User: Which surface of the nicotinamidase-related amidase from Clostridium does this antibody Fv cover?

Target: MILEKSYDYLIEKTKPSSFYETNLEEILKKENITEIVISGYMTQMCCDTTAREAFHRGYHVDFLSDATGTIDVNNEVGSISSKDLHKATLIAQSLKFSNVISTMEWMELSNI

Starting design: VH: QVQLVQSGAEVKKPGASVKVSCKASGYNFTNFVMHWVRQAPGQGLEWMGRIIPRYDDAKYAPRLQDRVTMTRDTSTSTVYMELSSLRSEDTAVYYCARGFYRSLDYWGQGTTVTVSS VL: DVVMTQSPLSLPVTLGQPASISCKSSQSLLDSYGITLLNWFQQRPGQSPRRLIYWASNRASGVPDRFSGSGSGTDFTLKISRVEAEDVGVYYCMQGVQLPFTFGQGTRLEIK

Modelled complex:
Amino acid sequence: MILEKSYDYLIEKTKPSSFYETNLEEILKKENITEIVISGYMTQMCCDTTAREAFHRGYHVDFLSDATGTIDVNNEVGSISSKDLHKATLIAQSLKFSNVISTMEWMELSNI
Amino acid sequence: QVQLVQSGAEVKKPGASVKVSCKASGYNFTNFVMHWVRQAPGQGLEWMGRIIPRYDDAKYAPRLQDRVTMTRDTSTSTVYMELSSLRSEDTAVYYCARGFYRSLDYWGQGTTVTVSS
Amino acid sequence: DVVMTQSPLSLPVTLGQPASISCKSSQSLLDSYGITLLNWFQQRPGQSPRRLIYWASNRASGVPDRFSGSGSGTDFTLKISRVEAEDVGVYYCMQGVQLPFTFGQGTRLEIK
């Protein structure tokens, strides 16, 4: 079985934030959007950056804990597992920037 | 340790109103739906309605729609159910229950409302 | 409204023996995400209801494994493999597929 994907808009970006040098906010204002849901990859990069920028621009942000993810990272600063990096990012998000929520919790609020 | 703590028992006369409170703790109040269910003496369970605290959005059972109002106060993590034009058949235990994807996972202790002349 | 019909309404059982409660719905309880929205609750004498089974077959936290739920579509069963004295009470099924949520009439379980 083949599932077709569709979307209303496609934003191409060159930096981790979906807002930076794009028309995303113009579209959101045109559609009267005040709440944003974050899903995708990677938790600490595009997801985190877009969520923080959306917060500063005045949007309410739901950050989906089980629909975001990352990889193990090993670099000059140190090493961290994907699980720990994901959890740390969610904790930081919940301190100020977004409402960290599971997909099932979010669906309950959106569709009942 | 999710807790739902309800206000105390009420005795009312026919035609009056009652407002029952349900204070939630131990979870993120605005991430969940709150339902109200009542049980008349010796009877089964009747769903009354639900409120989505995040949006202050309530829906009610059709049988009660013109007499029930559900509200919330997010600063105190409390939901309220008010039932007006009380009748003797409204004598029941009233429960709040937390919703999670079309289920009721935690229940309050119940509030007895007695309507008698 | 979805009509929920339980049988039997009264269930005397000998300690240590199995018990079985049927619940039938007037329409399918399967949602668009493939989740069967049938719940079982236990109400012990003088207590609030307590969730036993959610989504037809998932045991709630703290519920003994002698309780199990099964069924799909419109026909559902709650089983207790060996009845204990603490199992005395009334058992309710509930559908969560549409508002208003509706309950079965209840099954009173007693030790004979």
């Amino acid at each position: 079985m083949i599932l077709e994907k569709s979307y209303d808009y496609l934003i191409e970006k060159t930096k981790p934030s979906s807002f930076y040098e794009t028309n995303l906010e113009e579209i959101l204002k045109k559609e009267n959007i005040t709440e944003i849901v974050i899903s995708g990859y990677m938790t600490q990069m595009c997801c985190d950056t877009t969520a923080r920028e959306a917060f500063h621009r005045g949007y309410h942000v739901d950050f989906l804990s089980d629909a975001t993810g990352t990889i193990d990272v090993n670099n000059e600063v140190g090493s961290i597992s994907s699980k720990d990096l994901h959890k740390a990012t969610l904790i930081a998000q919940s301190l100020k920037f977004s409402n960290v929520i599971s997909t099932m919790e979010w669906m309950e609020l959106s569709n009942i | 340790q999710v807790q739902l703590v309800q206000s105390g028992a009420e005795v009312k006369k026919p035609g009056a109103s009652v407002k029952v409170s349900c204070k939630a703790s131990g979870y993120n109040f605005t991430n969940f739906v709150m339902h109200w269910v009542r049980q008349a003496p010796g009877q089964g369970l009747e769903w009354m309605g639900r409120i989505i605290p995040r949006y202050d959005d309530a829906k009610y059972a059709p049988r009660l729609q013109d007499r029930v109002t559900m509200t919330r106060d997010t600063s105190t993590s409390t939901v309220y159910m008010e039932l007006s034009s009380l009748r003797s058949e409204d004598t029941a235990v009233y429960y709040c229950a937390r919703g999670f994807y079309r289920s009721l996972d935690y229940w309050g202790q119940g509030t007895t409302v007695t309507v008698s002349s | 409204d979805v009509v929920m019909t339980q049988s039997p309404l009264s269930l005397p059982v000998t300690l240590g023996q199995p018990a079985s409660i049927s619940c039938k719905s007037s329409q399918s309880l399967l949602d668009s995400y493939g989740i069967t929205l049938l719940n079982w609750f236990q109400q012990r004498p003088g207590q609030s209801p307590r969730r036993l089974i959610y989504w037809a077959s998932n045991r709630a936290s703290g519920v003994p494994d002698r309780f199990s739920g099964s069924g799909s579509g419109t026909d559902f069963t709650l089983k207790i493999s060996r009845v204990e004295a603490e199992d005395v009470g009334v058992y309710y099924c509930m559908q969560g597929v549409q508002l208003p949520f509706t309950f079965g009439q209840g099954t009173r379980l007693e030790i004979k």

Expert: It covers the helix near the end of the target sequence, including Met104, Glu105, Met107 and Glu108, and the tail at Ile112. It also reaches the strand residues Glu35, Asp62, Asn99 and Ile101. Heavy-chain CDR-H3 lies on the helix with support from the light chain, while CDR-H1 and CDR-H2 extend over the strands.

Numbering is sequential along each chain. All structures and binding changes here are computed rather than measured, and reflect how a structure prediction model rates each variant's interface.

User: What does heavy-chain Phe100Tyr do?

Expert: Predicted binding is improved, and this variant becomes the incumbent, the design on which further substitutions are made. Either ring at this CDR-H3 position rests against target Met104 and Glu105. The added hydroxyl may suit the partly polar surroundings, but no new contact accounts for the gain.

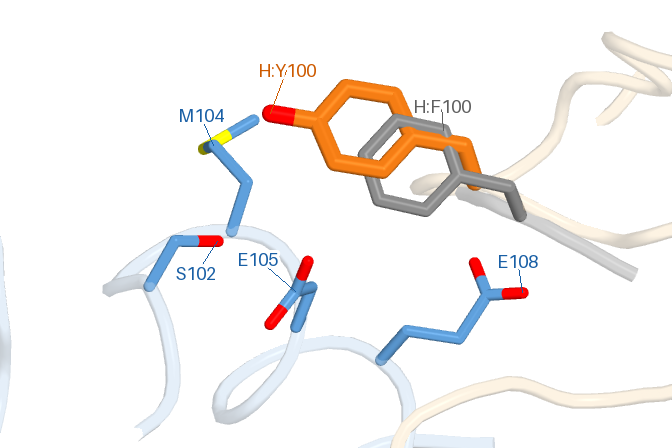
Heavy-chain Phe100Tyr, with the old side chain gray, the new one orange, and target Ser102, Met104, Glu105 and Glu108 blue. Dashes in these pictures mark polar contacts in a single prediction; the text counts only contacts that most of the models share.

User: What about heavy-chain Asn31Ser + light-chain Tyr33Asp?

Expert: The modelled interaction gets far weaker. In the incumbent, heavy-chain Asn31 in CDR-H1 hydrogen-bonds to target Asn99 and the Val100 backbone and lies against Ile101, while light-chain Tyr33 in CDR-L1 covers target Met107. The variant cannot be placed reliably. Serine may be too short for those bonds, and aspartate is a poor partner for methionine, but either could be responsible.

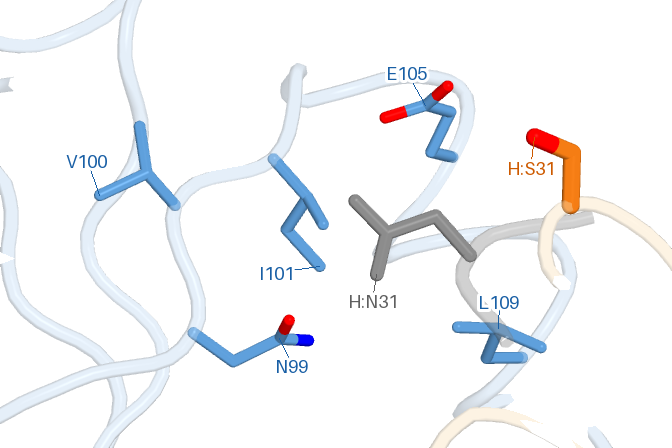
Heavy-chain Asn31Ser beside target Asn99, Val100 and Ile101.

User: How does heavy-chain Arg54His + Lys59Trp fare?

Expert: It is strongly disfavored by the calculation. In CDR-H2, Arg54 forms a salt bridge with target Asp62, and Lys59 only grazes target Ile112. No dependable binding geometry emerges for the variant. A shorter, mostly neutral histidine would probably give up the bridge, though the bulky tryptophan could also interfere.

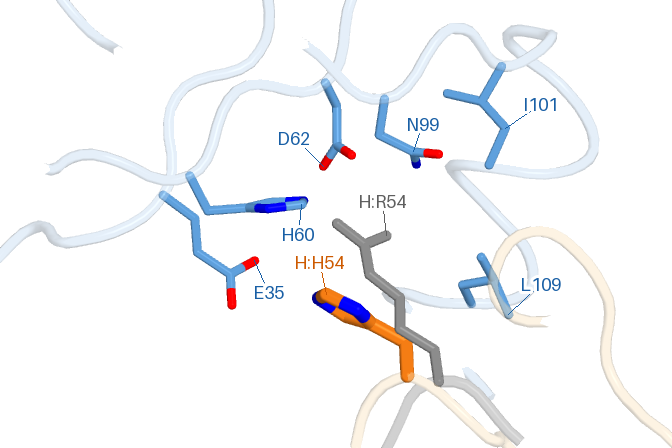
Heavy-chain Arg54His near target Glu35, His60 and Asp62.

User: And heavy-chain Asn28Tyr + Val33Tyr?

Expert: Predicted binding is sharply reduced. In CDR-H1, Asn28 makes only marginal contact with target Asn99, whereas Val33 sits against target Glu108. The variant's placement is uncertain, so it is only an inference that tyrosine overfills the space valine occupies beside the helix.

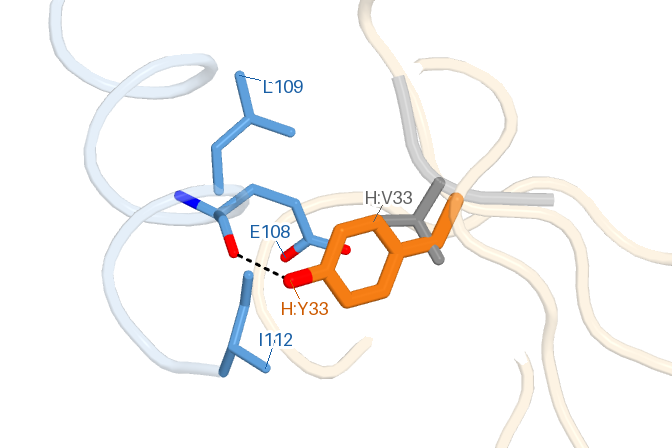
Heavy-chain Val33Tyr with target Glu108, Leu109 and Ile112.

User: What happens with heavy-chain Val33Phe + Lys59Met?

Expert: The predicted effect is strongly negative, and the complex has no trustworthy arrangement. A ring again replaces the valine next to target Glu108, this time without a hydroxyl, which suggests a problem of size. Changing the peripheral lysine near target Ile112 may contribute too.

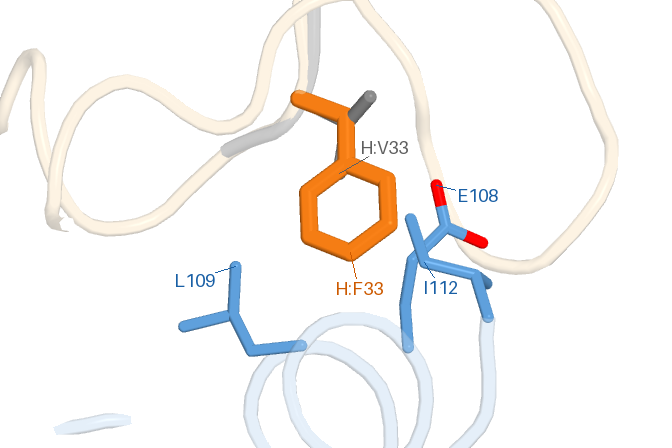
Heavy-chain Val33Phe, laid onto the incumbent's pose, with target Glu108, Leu109 and Ile112.

User: What does heavy-chain Tyr101Asn do?

Expert: It is expected to hurt badly. This CDR-H3 tyrosine spreads across target Met104, Met107 and Glu108, and its backbone hydrogen-bonds to that glutamate. With asparagine, the antibody finds no convincing position. The backbone bond remains chemically possible, so the likely loss is the broad ring covering the methionines.

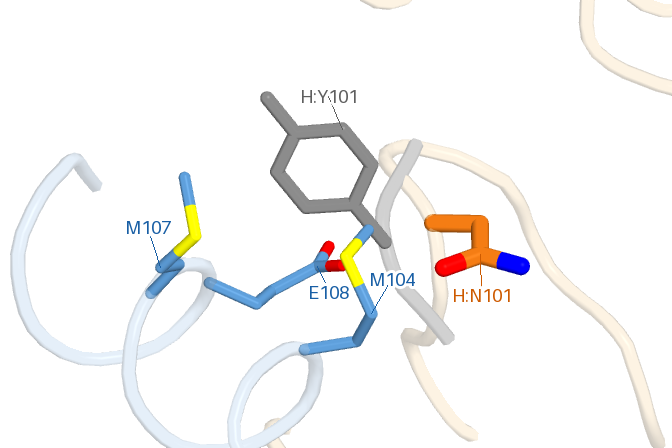
Heavy-chain Tyr101Asn facing target Met104, Met107 and Glu108.

User: And heavy-chain Tyr101Lys?

Expert: The modelled interaction again gets much weaker, with no reliable structure to inspect. Lysine offers a long hydrocarbon stem, but it is flexible and ends in a charge. Like asparagine, it seems unable to replace a flat aromatic face over target Met104 and Met107.

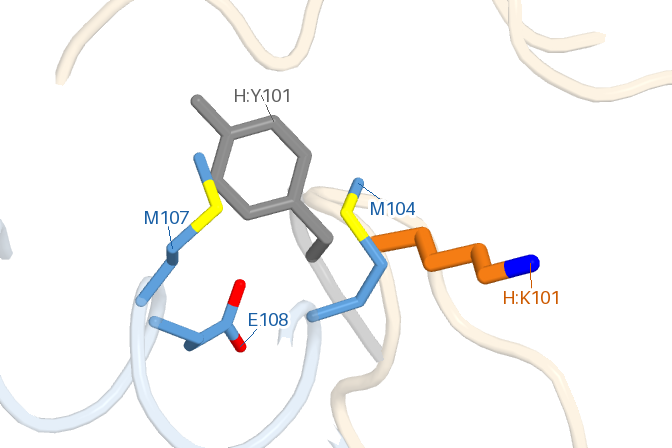
Heavy-chain Tyr101Lys, laid onto the incumbent's pose, with target Met104, Met107 and Glu108.

User: How about heavy-chain Val33Leu + Arg54Lys?

Expert: Predicted binding is reduced. Leucine still meets target Glu108, while lysine forms a salt bridge with target Glu35 in place of Asp62. CDR-H3 changes too: heavy-chain Tyr100 loses its packing against target Met104 and Glu105, and heavy-chain Tyr101 leaves target Met107 while gaining a backbone hydrogen bond to Glu105. Together, these conservative substitutions appear to shift the antibody's seat on the helix.

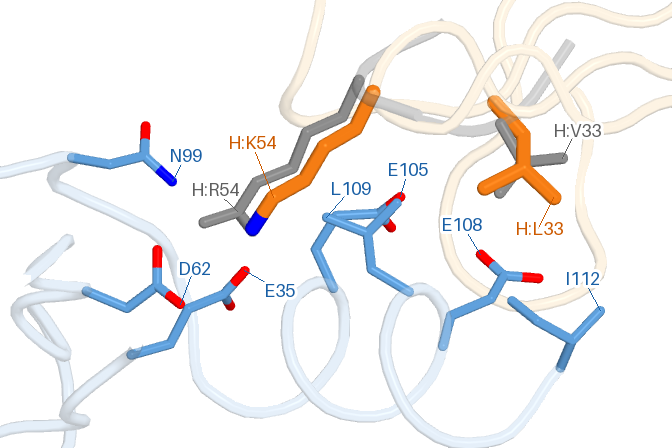
Heavy-chain Val33Leu + Arg54Lys with target Glu35, Asp62 and Glu108.

User: What comes of heavy-chain Phe32Asp + Gly99Ser?

Expert: The modelled interaction gets stronger, and both substitutions join the incumbent. In CDR-H3, Ser99 hydrogen-bonds to target Glu108, which glycine hardly reaches. In CDR-H1, Asp32 keeps phenylalanine's contact with target Glu105 but brings a negative charge near both glutamates, normally a cost.

Elsewhere, heavy-chain Arg54 gains packing against target Leu109, and heavy-chain Tyr100 gains a hydrogen bond to target Ser102. The new contacts may outweigh the repulsion, though neither substitution can be credited alone.

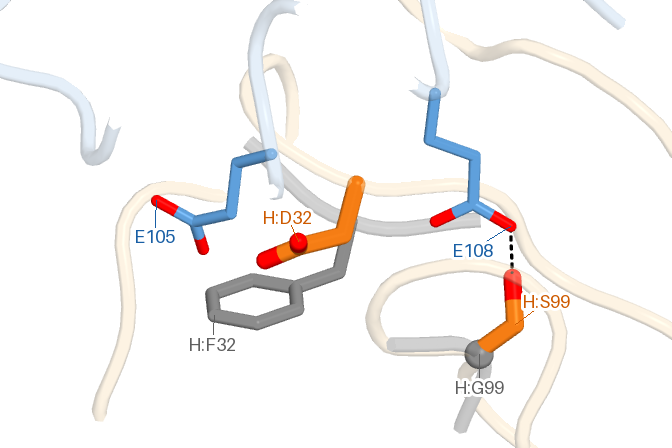
Heavy-chain Phe32Asp + Gly99Ser beside target Glu105 and Glu108.

User: What about heavy-chain Asn28Glu + Arg54Ile?

Expert: The calculation strongly disfavors it. Heavy-chain Asn28 hydrogen-bonds to target Asn99 in the incumbent, whereas glutamate finds no lasting partner. Isoleucine gives up the salt bridge to target Asp62 and only brushes Leu109. Light-chain Tyr33 picks up contact with target Asn111, apparently too little to offset the lost polar interactions.

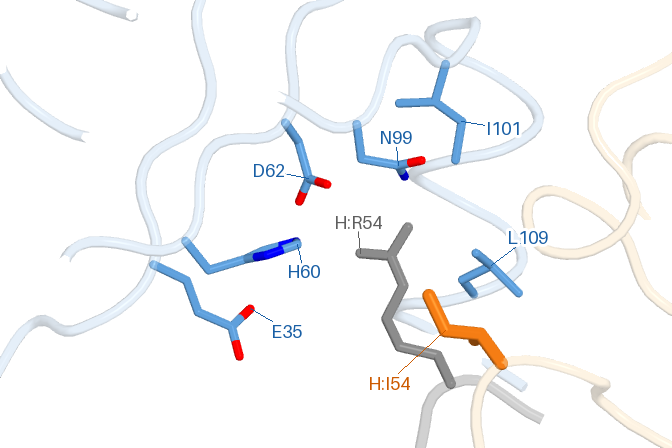
Heavy-chain Arg54Ile near target Glu35, Asp62 and Leu109.

User: And heavy-chain Thr30Val + Val33Tyr?

Expert: Predicted binding is greatly reduced. In CDR-H1, Thr30 only skims target Asn99 and Leu109, while Val33 now nestles against target Glu108 and Ile112. The variant has no well-defined placement. Every pair with a ring at heavy-chain position 33 behaves this way, which points to crowding there, although that change never appears alone.

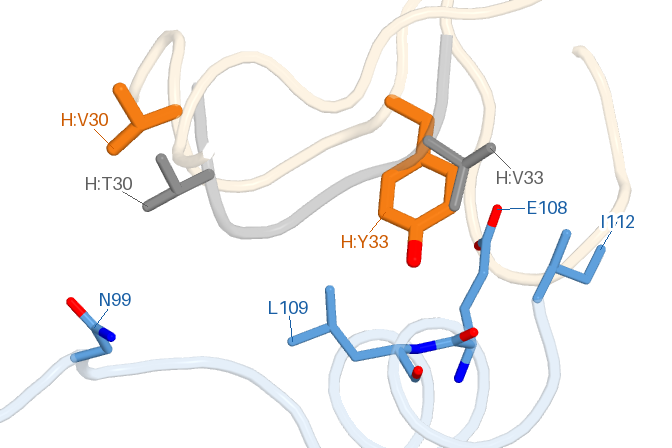
Heavy-chain Thr30Val + Val33Tyr with target Asn99, Glu108, Leu109 and Ile112.

User: How does heavy-chain Asn31Ser + Tyr100His do?

Expert: It has a large negative predicted effect, and its binding geometry is unresolved. Serine puts at risk the hydrogen bonds to target Asn99 and Val100. Histidine's smaller ring may not reproduce tyrosine's bond to target Ser102 or its packing against Met104 and Glu105. Both variants containing Asn31Ser fare poorly, but each carries another plausible cause.

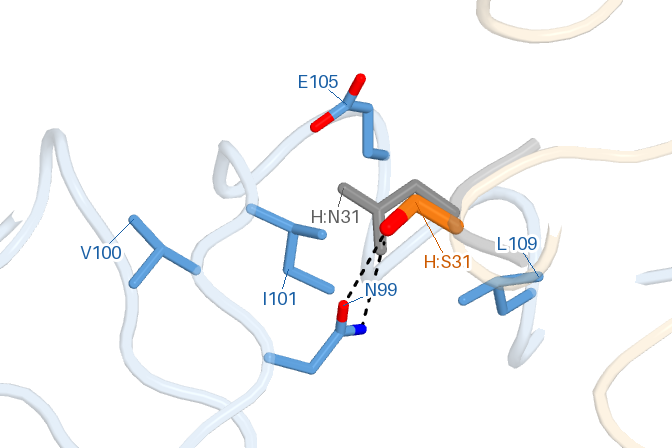
Heavy-chain Asn31Ser with target Asn99, Val100 and Ile101.

User: What does heavy-chain Ile52Val + Arg102Lys do?

Expert: The pair is favored by the calculation and is carried into the incumbent. Valine in CDR-H2 keeps isoleucine's contact with target Ile112. Lysine in CDR-H3 retains the backbone hydrogen bond to target Glu108 but lacks arginine's bond to the target Asn111 backbone. Smaller side chains may fit more easily beside the tail, but the contacts themselves leave the gain unexplained.

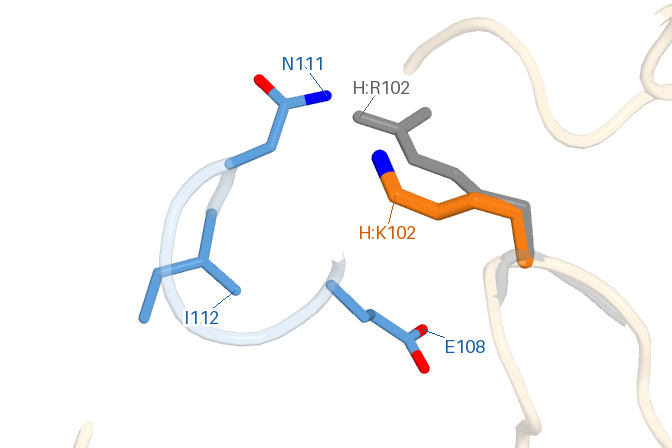
Heavy-chain Arg102Lys near target Glu108, Asn111 and Ile112.

User: What about heavy-chain Arg50Trp + Ser99Phe?

Expert: The modelled interaction gets far weaker. Arg50 in CDR-H2 has only a glancing contact with target Ile112, while heavy-chain Ser99 hydrogen-bonds to target Glu108. Phenylalanine cannot make that side-chain bond, and either large ring could crowd the interface, though the variant's structure is too uncertain to tell.

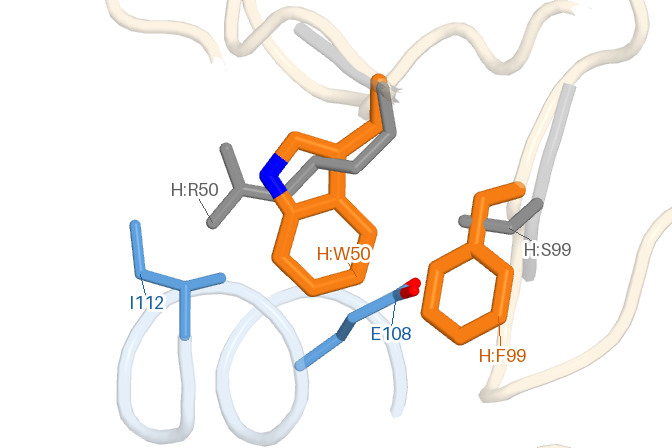
Heavy-chain Arg50Trp + Ser99Phe, laid onto the incumbent's pose, with target Glu108 and Ile112.

User: And heavy-chain Ser99Gly + Tyr100Phe?

Expert: This is expected to hurt. Restoring the starting residues removes the hydroxyls that bond to target Glu108 and Ser102. Phenylalanine still lies against target Met104 and Glu105, but light-chain Ile35 loses its contact with that methionine. The result agrees with the earlier preference for tyrosine, without revealing serine's separate share.

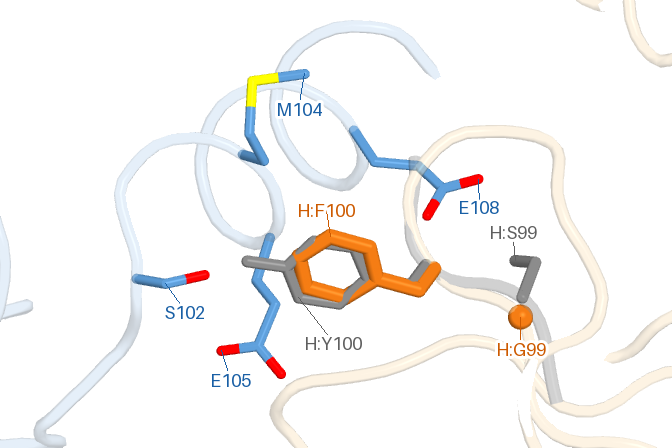
Heavy-chain Ser99Gly + Tyr100Phe with target Ser102, Met104, Glu105 and Glu108.

User: How does heavy-chain Asn31Met + Asp32Arg fare?

Expert: Predicted binding is much reduced. Arginine turns the like-charge pairing with target Glu105 into a salt bridge, but methionine lies along target Asn99, Val100 and Ile101 without asparagine's hydrogen bonds.

In CDR-H2, Val52 and Arg54 lose their packing against target Ile112 and Leu109, respectively. Heavy-chain Tyr55 gains a hydrogen bond and packing with target Glu35, and light-chain Tyr33 reaches target Ile112. The losses seem to dominate, so an attractive new charge pair is no guarantee of a better interface.

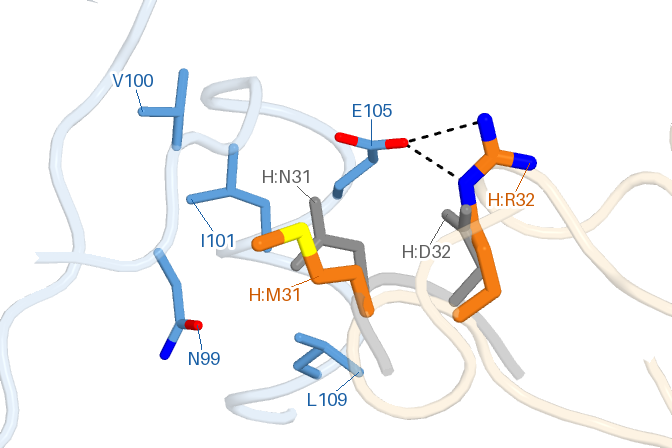
Heavy-chain Asn31Met + Asp32Arg beside target Asn99, Val100, Ile101 and Glu105.

User: What happens with heavy-chain Asn31His + Tyr100Phe?

Expert: The predicted effect is negative. Histidine keeps a hydrogen bond to target Asn99 and rests against it and Ile101, but misses the Val100 backbone. Phenylalanine keeps its helix packing and drops the bond to target Ser102.

Heavy-chain Asn28 also loses its bond to target Asn99, heavy-chain Arg54 leaves target Leu109, light-chain Ile35 leaves target Met104, and heavy-chain Asp32 nears the like charge of target Glu108. New links from heavy-chain Arg54 to target Glu35 and from heavy-chain Lys102 to the target Asn111 backbone apparently do not compensate.

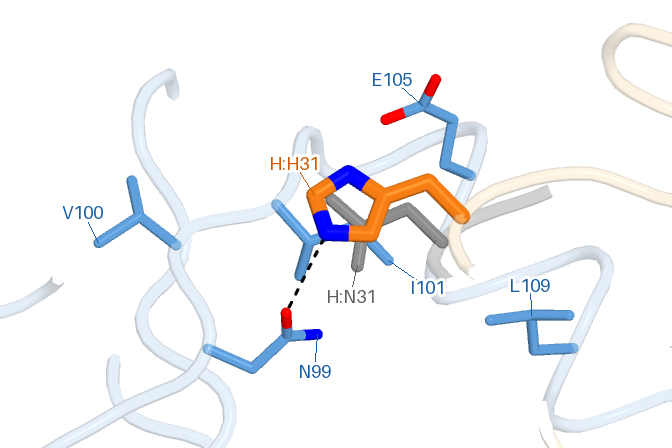
Heavy-chain Asn31His near target Asn99, Val100 and Ile101.

User: Which design ranks highest overall?

Expert: The incumbent with heavy-chain Phe32Asp + Ile52Val + Gly99Ser + Phe100Tyr + Arg102Lys. Its predicted binding is greatly improved over the start, and its interface is modelled with moderate confidence.

Final design: VH: QVQLVQSGAEVKKPGASVKVSCKASGYNFTNDVMHWVRQAPGQGLEWMGRIVPRYDDAKYAPRLQDRVTMTRDTSTSTVYMELSSLRSEDTAVYYCARSYYKSLDYWGQGTTVTVSS VL: DVVMTQSPLSLPVTLGQPASISCKSSQSLLDSYGITLLNWFQQRPGQSPRRLIYWASNRASGVPDRFSGSGSGTDFTLKISRVEAEDVGVYYCMQGVQLPFTFGQGTRLEIK

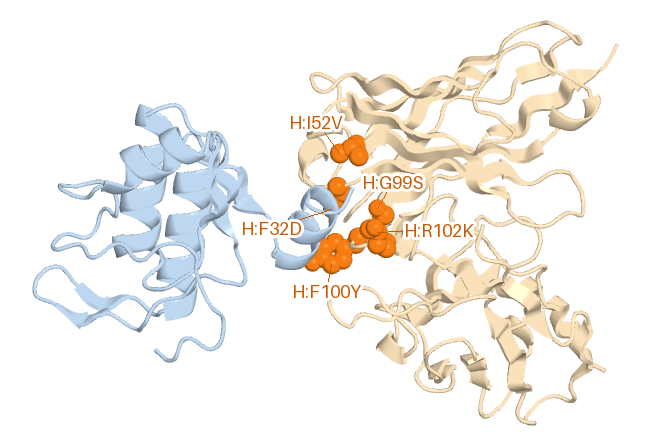
The whole final complex, with the target pale blue, the binder pale orange, and side chains that differ from the start as orange spheres.

User: So what does this target want from a binder?

Expert: On the helix, the predictions favor aromatic cover for target Met104 and Met107, supplied by heavy-chain Tyr100 and Tyr101 and flanked by light-chain Tyr33, Ile35 and Trp55. The preferred designs also offer hydroxyls to target Ser102 and Glu108, from heavy-chain Tyr100 and Ser99.

On the strands, they favor heavy-chain Asn31 for hydrogen bonds to target Asn99 and Val100, and the long, positive heavy-chain Arg54 for target Asp62. Near the helix end and tail, compact valines suit heavy-chain positions 33 and 52. Heavy-chain Asp32 with Ser99, and Val52 with Lys102, are supported only as pairs.

The predictions argue against rings at heavy-chain positions 33 and 99, and against giving up the polar contacts of heavy-chain Asn31 and Arg54, though that evidence comes from paired substitutions. Their most direct warning is against replacing the ring of heavy-chain Tyr101 with a small polar or charged side chain.